# Side-chain swaps in a minibinder against a Rhizobium DUF982 protein

The target was a DUF982 domain-containing protein from Rhizobium.

Target sequence: MFRYNSRDFQTVLLVFNGTTLKIRTLVDAAEALLSQWPDEDGEEYVVAVKKCLDAIMGVAPANQARQALVAAAKEAGMRVISLAHDAEAGLDHEQNAA

Starting minibinder: NNTLVALIVSTIITLLKYFMLSDSPETRKIIIRPIKRFIRRVNRIAGINPQQIFEIVLAVLEARAEEEDEEEEEEEIERFLRELRRQ

The predicted pose of the binder on its target:
Amino acid sequence: MFRYNSRDFQTVLLVFNGTTLKIRTLVDAAEALLSQWPDEDGEEYVVAVKKCLDAIMGVAPANQARQALVAAAKEAGMRVISLAHDAEAGLDHEQNAA
Amino acid sequence: NNTLVALIVSTIITLLKYFMLSDSPETRKIIIRPIKRFIRRVNRIAGINPQQIFEIVLAVLEARAEEEDEEEEEEEIERFLRELRRQ
């Protein structure tokens, strides 16, 4: 049984209704999804909840949960801001933020 | 009352387990709603912020690959709650 231990991922900011949520960890993501989210009927929203819980249980990587969170945020009409600055420093790797 | 709060937190944990085991997106949508309501209820009753509630819930979920007796789970949750107040 393989377990993932990392609970941190590249920070993402979710902006909606004059509120900005700073999401750095799986716990931040779960709290946002289950306590602060504006809608709960979206397909991407339900996927994001599942992916976050899987990652918390260690059966999936944290970055999969982050990617699912971003998709759910876009579905909900939130503005998504990621810290692409570090990636822009010529590392030539893909950024998952919108 | 720590006993009532522990029962509600145990219920949240049970609902999360059902959510994770479900194969149906429709069933998952249905389960999310009471989870959110119980989280708000714990926050209202105990004054414990949602971050602390999630830390307890997730620690219990992470510690168990297979679920023990629900009563044992409630006792463990009560111990976590008692420790929070002693700080």

All structures and outcomes described here were computed predictions rather than laboratory measurements.

## Round 1: Lys36Arg

Lys36Arg, in the binder's second helix, increased predicted affinity. The lysine had rested against target Leu34 and formed a salt bridge with Glu40. Arginine kept both interactions, reached target Trp37, and hydrogen-bonded to the backbone of Leu34 and Trp37. Its branched guanidinium group probably helped by engaging an acid and backbone carbonyls at once. This design became the baseline, the running best on which further swaps were made.

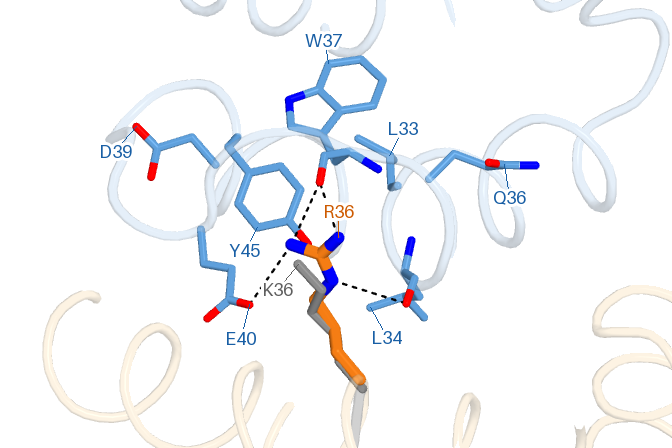
Lys36Arg near target Leu34, Trp37 and Glu40, with the old side chain gray, the new one orange and target residues blue. These views use one predicted model apiece and draw its polar contacts as dashes; some don't hold up in repeat predictions, and the text doesn't count them.

## Round 2: Met20Leu and Leu58Phe

Together, Met20Leu in the first helix and Leu58Phe in the third were predicted to boost binding. Leu20 preserved methionine's contacts with target Leu53 and Met57, while Phe58 retained target Ile56 and added Ala30 and Leu53. The larger ring may have filled this hydrophobic patch better, although neither swap was tested alone. Both were carried forward.

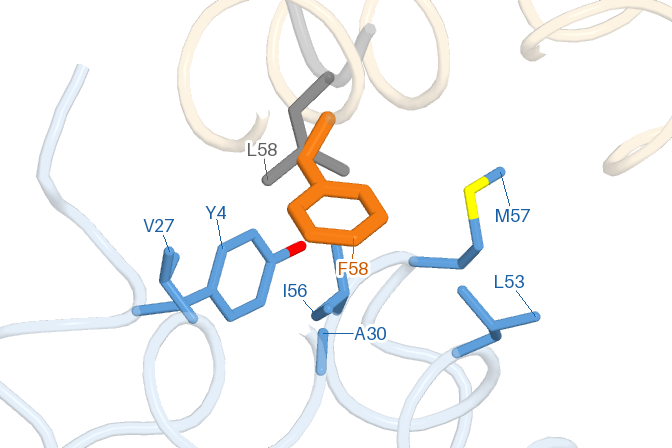
Leu58Phe among target Ala30, Leu53 and Ile56.

## Round 3: Phe54Asp and Phe58Arg

With Phe54Asp and Phe58Arg in the third helix, predicted affinity decreased sharply. Phe54 had lain against target Glu31, Leu34 and Ser35, and Phe58 against the adjoining hydrophobic patch. The variant could not be placed reliably on the target, plausibly because burying charges on this largely nonpolar surface was costly. The baseline stood.

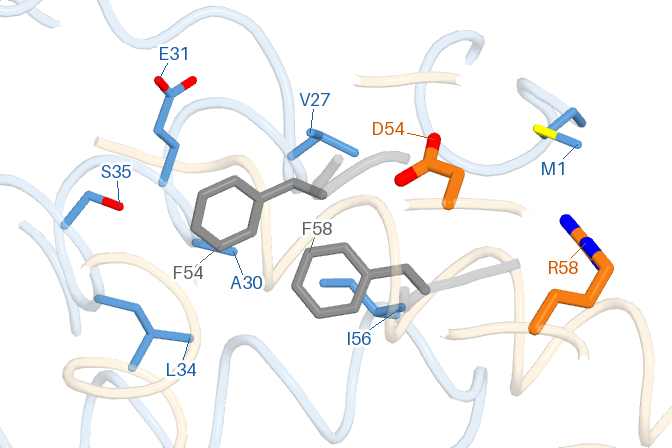
Phe54Asp and Phe58Arg, overlaid on the baseline pose, near target Ala30, Leu34 and Ile56.

## Round 4: Glu62Arg

The third-helix charge reversal Glu62Arg left predicted affinity essentially unchanged. Glutamate had only grazed target Arg3, Tyr4, Ile56 and Met57, whereas arginine settled against the last three. Binder Phe54 meanwhile lost target Ser35. The added contact brought no net benefit, and the swap was dropped.

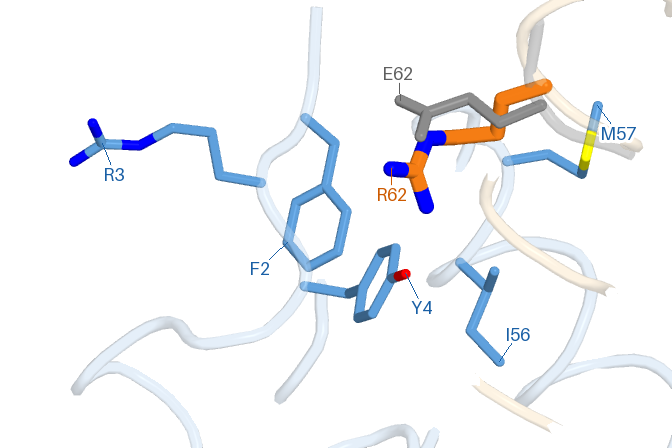
Glu62Arg beside target Tyr4, Ile56 and Met57.

## Round 5: Arg33Lys and Ile39Val

Arg33Lys and Ile39Val, both in the second helix, made little difference to predicted binding. Arg33 had formed salt bridges with target Glu40 and Asp41, and lysine kept only the latter. The shorter Val39 largely withdrew from target Leu34. Both reductions seemed tolerable, but neither swap was retained.

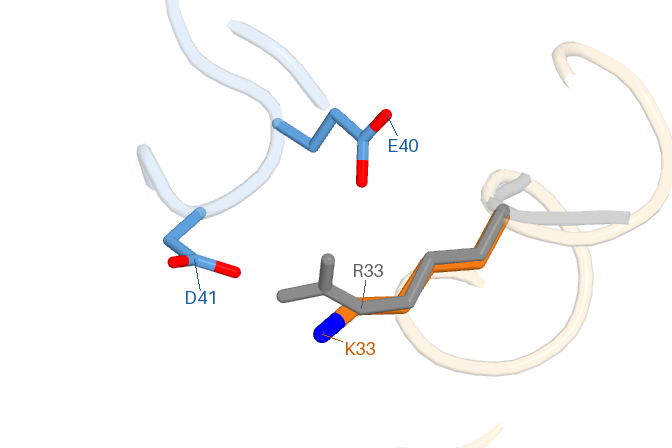
Arg33Lys with target Glu40 and Asp41.

## Round 6: Leu61Ser

Leu61Ser, in the third helix, was predicted to diminish binding greatly. Leucine had packed against target Met57, which the small, polar serine scarcely reached. The binder shifted, separating its Lys29 from target Asp41 and its Ile32 from target Val46. These distant losses suggested that Leu61 helped seat the whole binder, and the baseline kept it.

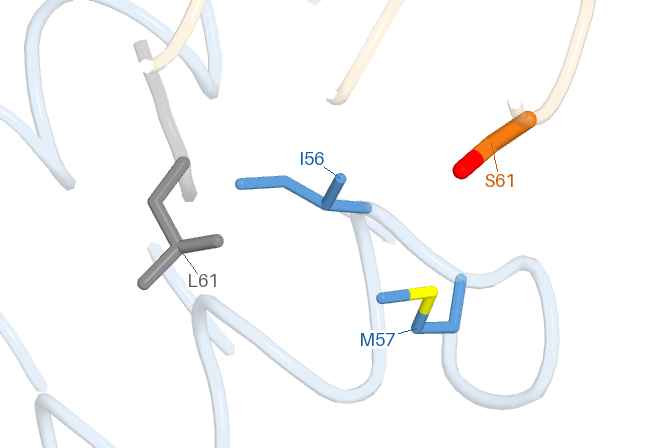
Leu61Ser near target Ile56 and Met57, with the old binder overlaid on the new pose.

## Round 7: Arg28Lys

Arg28Lys, in the second helix, decreased predicted affinity. Arginine had lain against target Val46 and Lys50, despite sharing the latter's positive charge. Lysine found no stable partner, and the binder adopted a different pose. Since charge was conserved, arginine's reach or shape probably mattered. The swap was discarded.

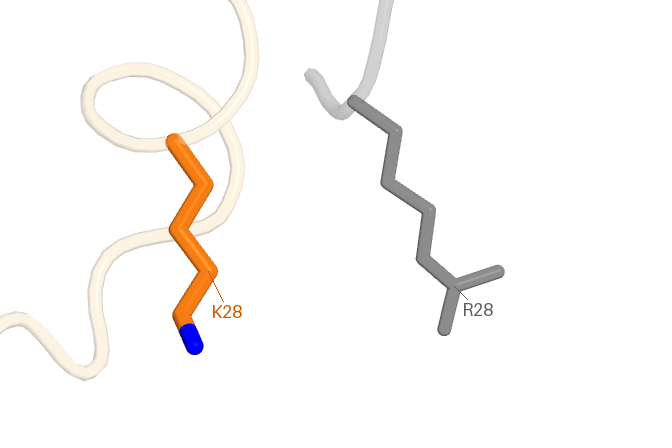
Arg28Lys, with the old binder overlaid on the new pose and no target residue near enough to draw.

## Round 8: Ile32Leu

After Ile32Leu in the second helix, predicted affinity held steady. Both isomers contacted target Tyr45, Val46 and Val49, suggesting that this hydrophobic surface accepted either branching pattern. Elsewhere, the binder's first helix gained packing while its Arg36 lost the hydrogen bond to target Leu34. Isoleucine remained in the baseline.

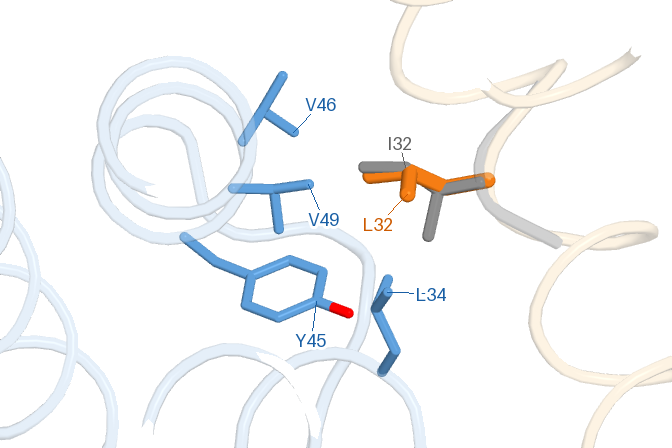
Ile32Leu against target Tyr45, Val46 and Val49.

## Round 9: Leu16Arg and Arg36Ile

Combining Leu16Arg in the first helix with Arg36Ile caused a large decrease in predicted affinity. As the pose shifted, binder position 16 moved from target Leu53 to Met57. Ile36 met target Tyr45 and Val49 but could supply neither arginine's hydrogen bonds nor its salt bridge to Glu40. A charge facing nonpolar residues and the loss of a polar anchor could each have contributed. Neither swap was kept.

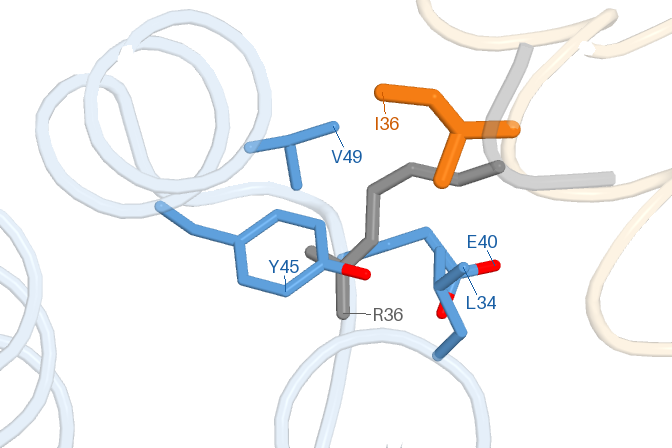
Arg36Ile near target Glu40, Tyr45 and Val49, with the old binder overlaid on the new pose.

## Round 10: Gln51His and Phe54Leu

The third-helix pair Gln51His and Phe54Leu increased predicted affinity. Glutamine had hydrogen-bonded to target Asp28; histidine instead bonded to Glu31 and lay against Val27, Asp28 and Glu31. Leu54 kept target Glu31 but exchanged Leu34 and Ser35 for Ala30. Binder Glu62 also gained a salt bridge to target Arg7, while binder Arg36 lost its hydrogen bond to target Leu34 and binder Ile39 lost its packing there.

A polar ring beside a smaller hydrophobic residue may have suited this partly acidic surface, but their contributions could not be separated. Both entered the baseline.

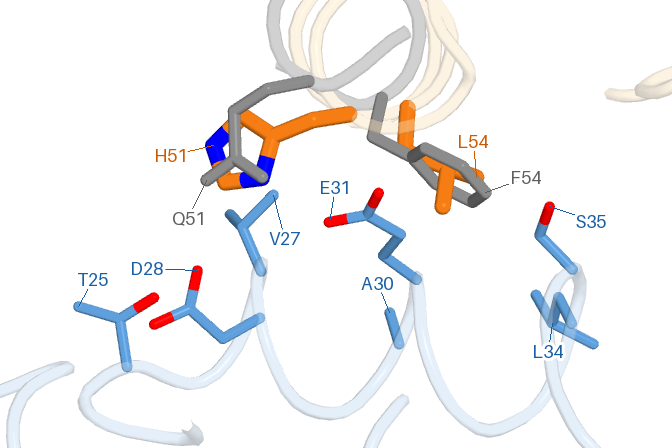
Gln51His and Phe54Leu beside target Val27, Asp28, Ala30 and Glu31.

## Round 11: Lys29Asp and Arg36Val

Lys29Asp and Arg36Val, in the second helix, were predicted to diminish binding severely. Lys29 had hydrogen-bonded to the backbone of target Asp41, and Arg36 had paired with target Glu40. No dependable pose emerged for the variant. Removing positive charges and adding a negative one probably made the binder a poor match for this acidic loop, and the pair was rejected.

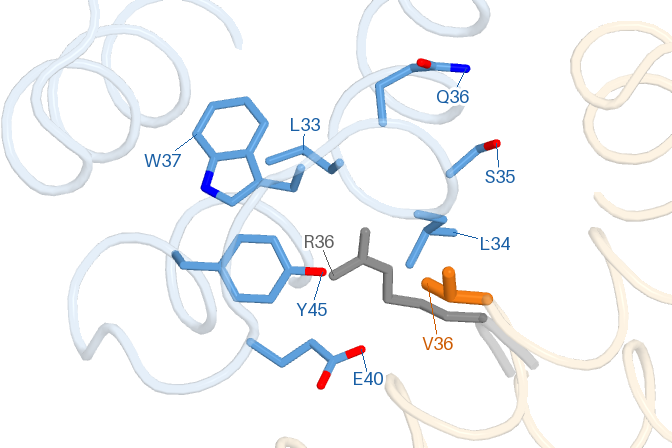
Arg36Val, overlaid on the baseline pose, near target Leu34, Trp37 and Glu40.

## Round 12: Phe19Leu

Phe19Leu, in the first helix, had no appreciable effect on predicted affinity. The ring had spanned target Val49, Lys50 and Leu53, whereas leucine reached only Leu53. The wider coverage therefore appeared dispensable, though the baseline retained phenylalanine.

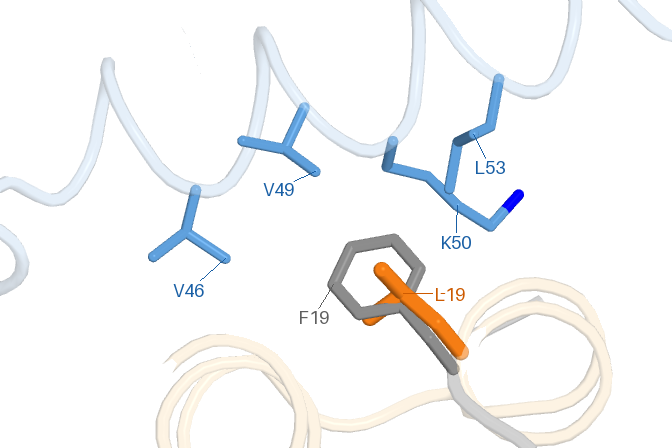
Phe19Leu facing target Val49, Lys50 and Leu53.

## Round 13: Lys29Arg and Val42Ala

When Lys29Arg and Val42Ala were made in the second helix, predicted affinity decreased. Arg29 kept lysine's contacts and added hydrogen bonds to the backbone of target Glu40 and Gly42. Binder position 42 had no lasting target contact with either side chain. Elsewhere, binder Arg36 regained its bond to target Leu34, and binder Glu62 lost its bridge to target Arg7. These contacts did not clearly explain the decline, and both swaps were dropped.

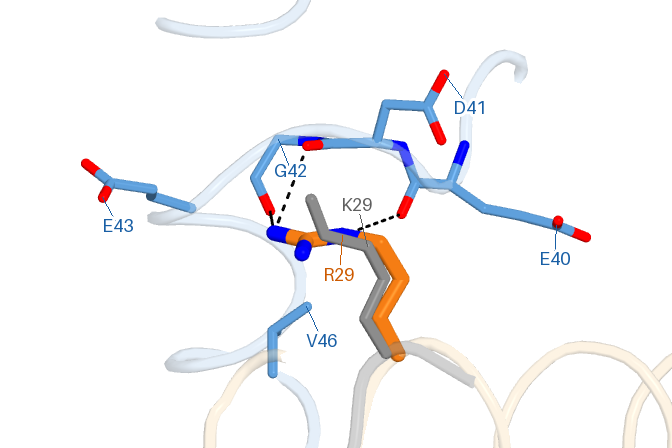
Lys29Arg beside target Glu40, Asp41 and Gly42.

## Round 14: Pro25Met and Arg28Ser

Pro25Met and Arg28Ser, early in the second helix, were predicted to diminish binding. Proline had only brushed target Val46, while methionine packed against Glu43 and Val46. Ser28 replaced arginine's packing against target Lys50 with a hydrogen bond. However, binder Ile32 and Ile35 lost target Val46 and Leu34, respectively, and these hydrophobic losses may have outweighed the gains. The baseline was unchanged.

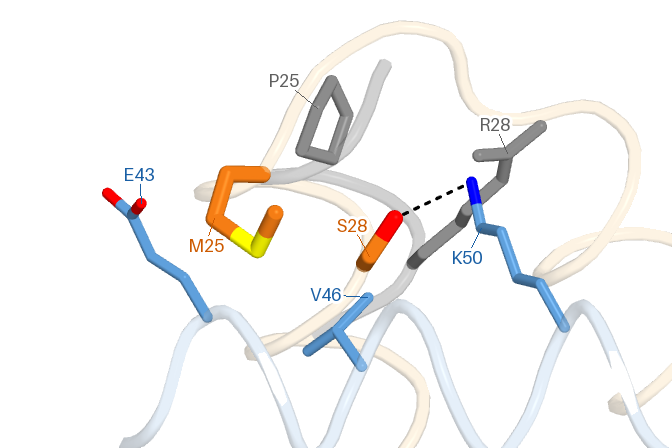
Pro25Met and Arg28Ser with target Glu43, Val46 and Lys50.

## Round 15: Phe19Leu and Lys29Arg

Pairing Phe19Leu with Lys29Arg left predicted binding about level. Leu19 again contacted only target Leu53, and Arg29 reproduced lysine's interactions with target Asp41 and Val46. Arginine's apparent tolerance here pointed to Val42Ala as the likelier liability in round 13, perhaps through packing within the binder, although that swap was never isolated. Neither swap was adopted.

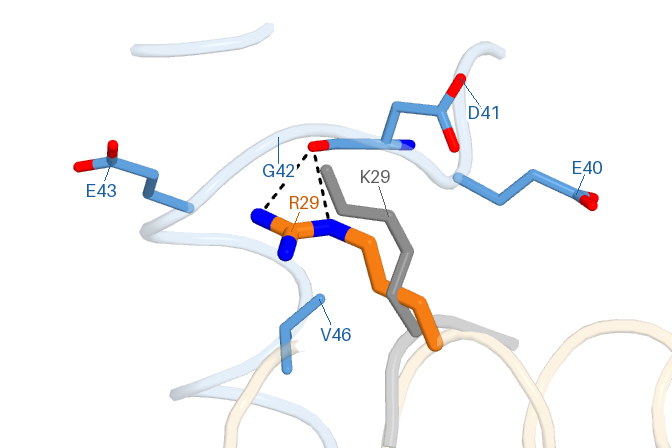
Lys29Arg near target Asp41 and Val46.

## Round 16: Arg36Lys and Glu55Trp

Arg36Lys, combined with Glu55Trp in the third helix, lowered predicted affinity. Lysine kept target Leu34 and Glu40 but lost the packing and hydrogen bond at Trp37. Trp55 covered target Phe2, Asn5 and Val27, where glutamate had merely skimmed Val27, and binder Glu62 lost its salt bridge. Round 1 made the return to lysine a plausible cause, leaving tryptophan's own effect unresolved. The pair was set aside.

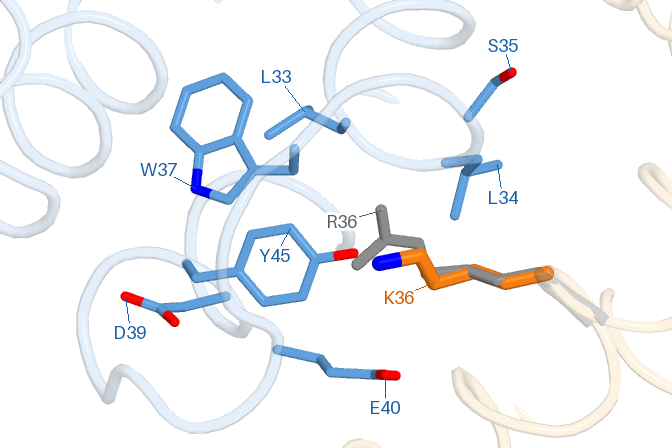
Arg36Lys among target Leu34, Trp37 and Glu40.

## Round 17: Arg36Ala and Leu61Val

With Arg36Ala and Leu61Val, predicted affinity fell steeply. Ala36 still touched target Leu34 and Glu40, but without the salt bridge or the bond to Trp37. Val61 maintained contact with target Met57. Binder Leu16, Ile32 and Ile35 each lost a hydrophobic partner, although other packing appeared. Both swapped positions had seemed sensitive before, so either could have contributed, and neither swap was kept.

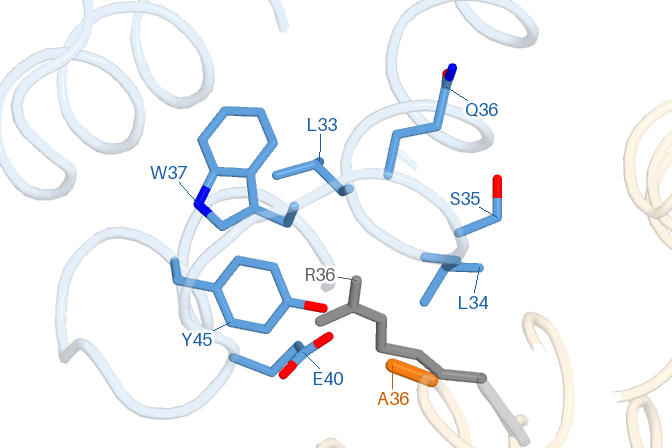
Arg36Ala near target Leu34, Trp37 and Glu40.

## Round 18: Glu62Arg

Glu62Arg, repeated on the newer baseline, again left predicted affinity about the same. This time it exchanged a salt bridge with target Arg7 for packing against Phe2, Tyr4 and Ile56. The two arrangements may have been of similar value, and glutamate stayed.

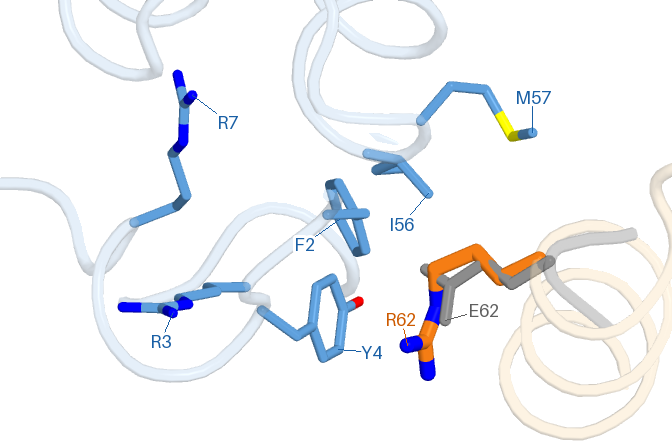
Glu62Arg among target Phe2, Tyr4, Arg7 and Ile56.

## The resulting design and the target's preferences

The best design was that of round 10, carrying Met20Leu, Lys36Arg, Gln51His, Phe54Leu and Leu58Phe. Its predicted affinity was far higher than that of the starting design, and its interface was modelled with confidence.

Final sequence: NNTLVALIVSTIITLLKYFLLSDSPETRKIIIRPIRRFIRRVNRIAGINPHQILEIVFAVLEARAEEEDEEEEEEEIERFLRELRRQ

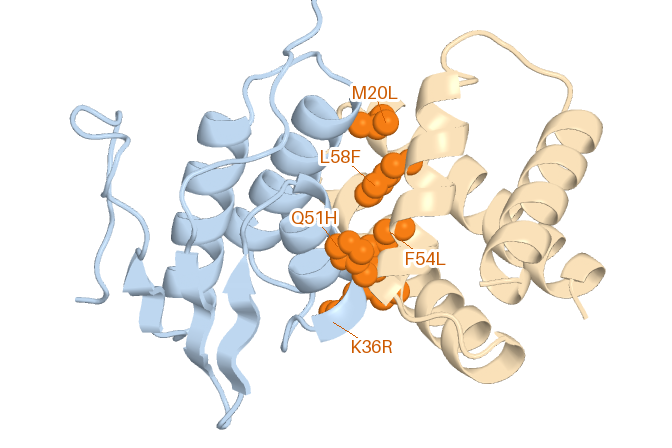
The whole final complex, with the target pale blue, the binder pale orange and side chains that differ from the start as orange spheres.

The predictions favored a hydrophobic face against the target's helices. Binder Leu16, Phe19, Leu20 and Phe58 surrounded target Leu53, while binder Leu61 met target Met57. On the second helix, Ile32 covered target Tyr45, Val46 and Val49, and Ile35 rested on target Leu34. Leucine served about equally well at binder positions 19 and 32, and His51 with Leu54 was preferred as a pair near target Glu31.

Opposite the target's acidic loop at Glu40 and Asp41, the predictions favored basic side chains, especially Arg36, which combined a salt bridge with hydrogen bonding to the target backbone. Binder positions 29 and 33 appeared to accept lysine or arginine, position 28 fared best with arginine, and position 62 tolerated either charge. The changes to avoid, on this computed evidence, were replacing Arg36, placing an acid opposite the loop, and introducing charged or small polar residues into the hydrophobic face, although several of these were seen only in pairs. Additional contacts alone did not ensure higher predicted affinity.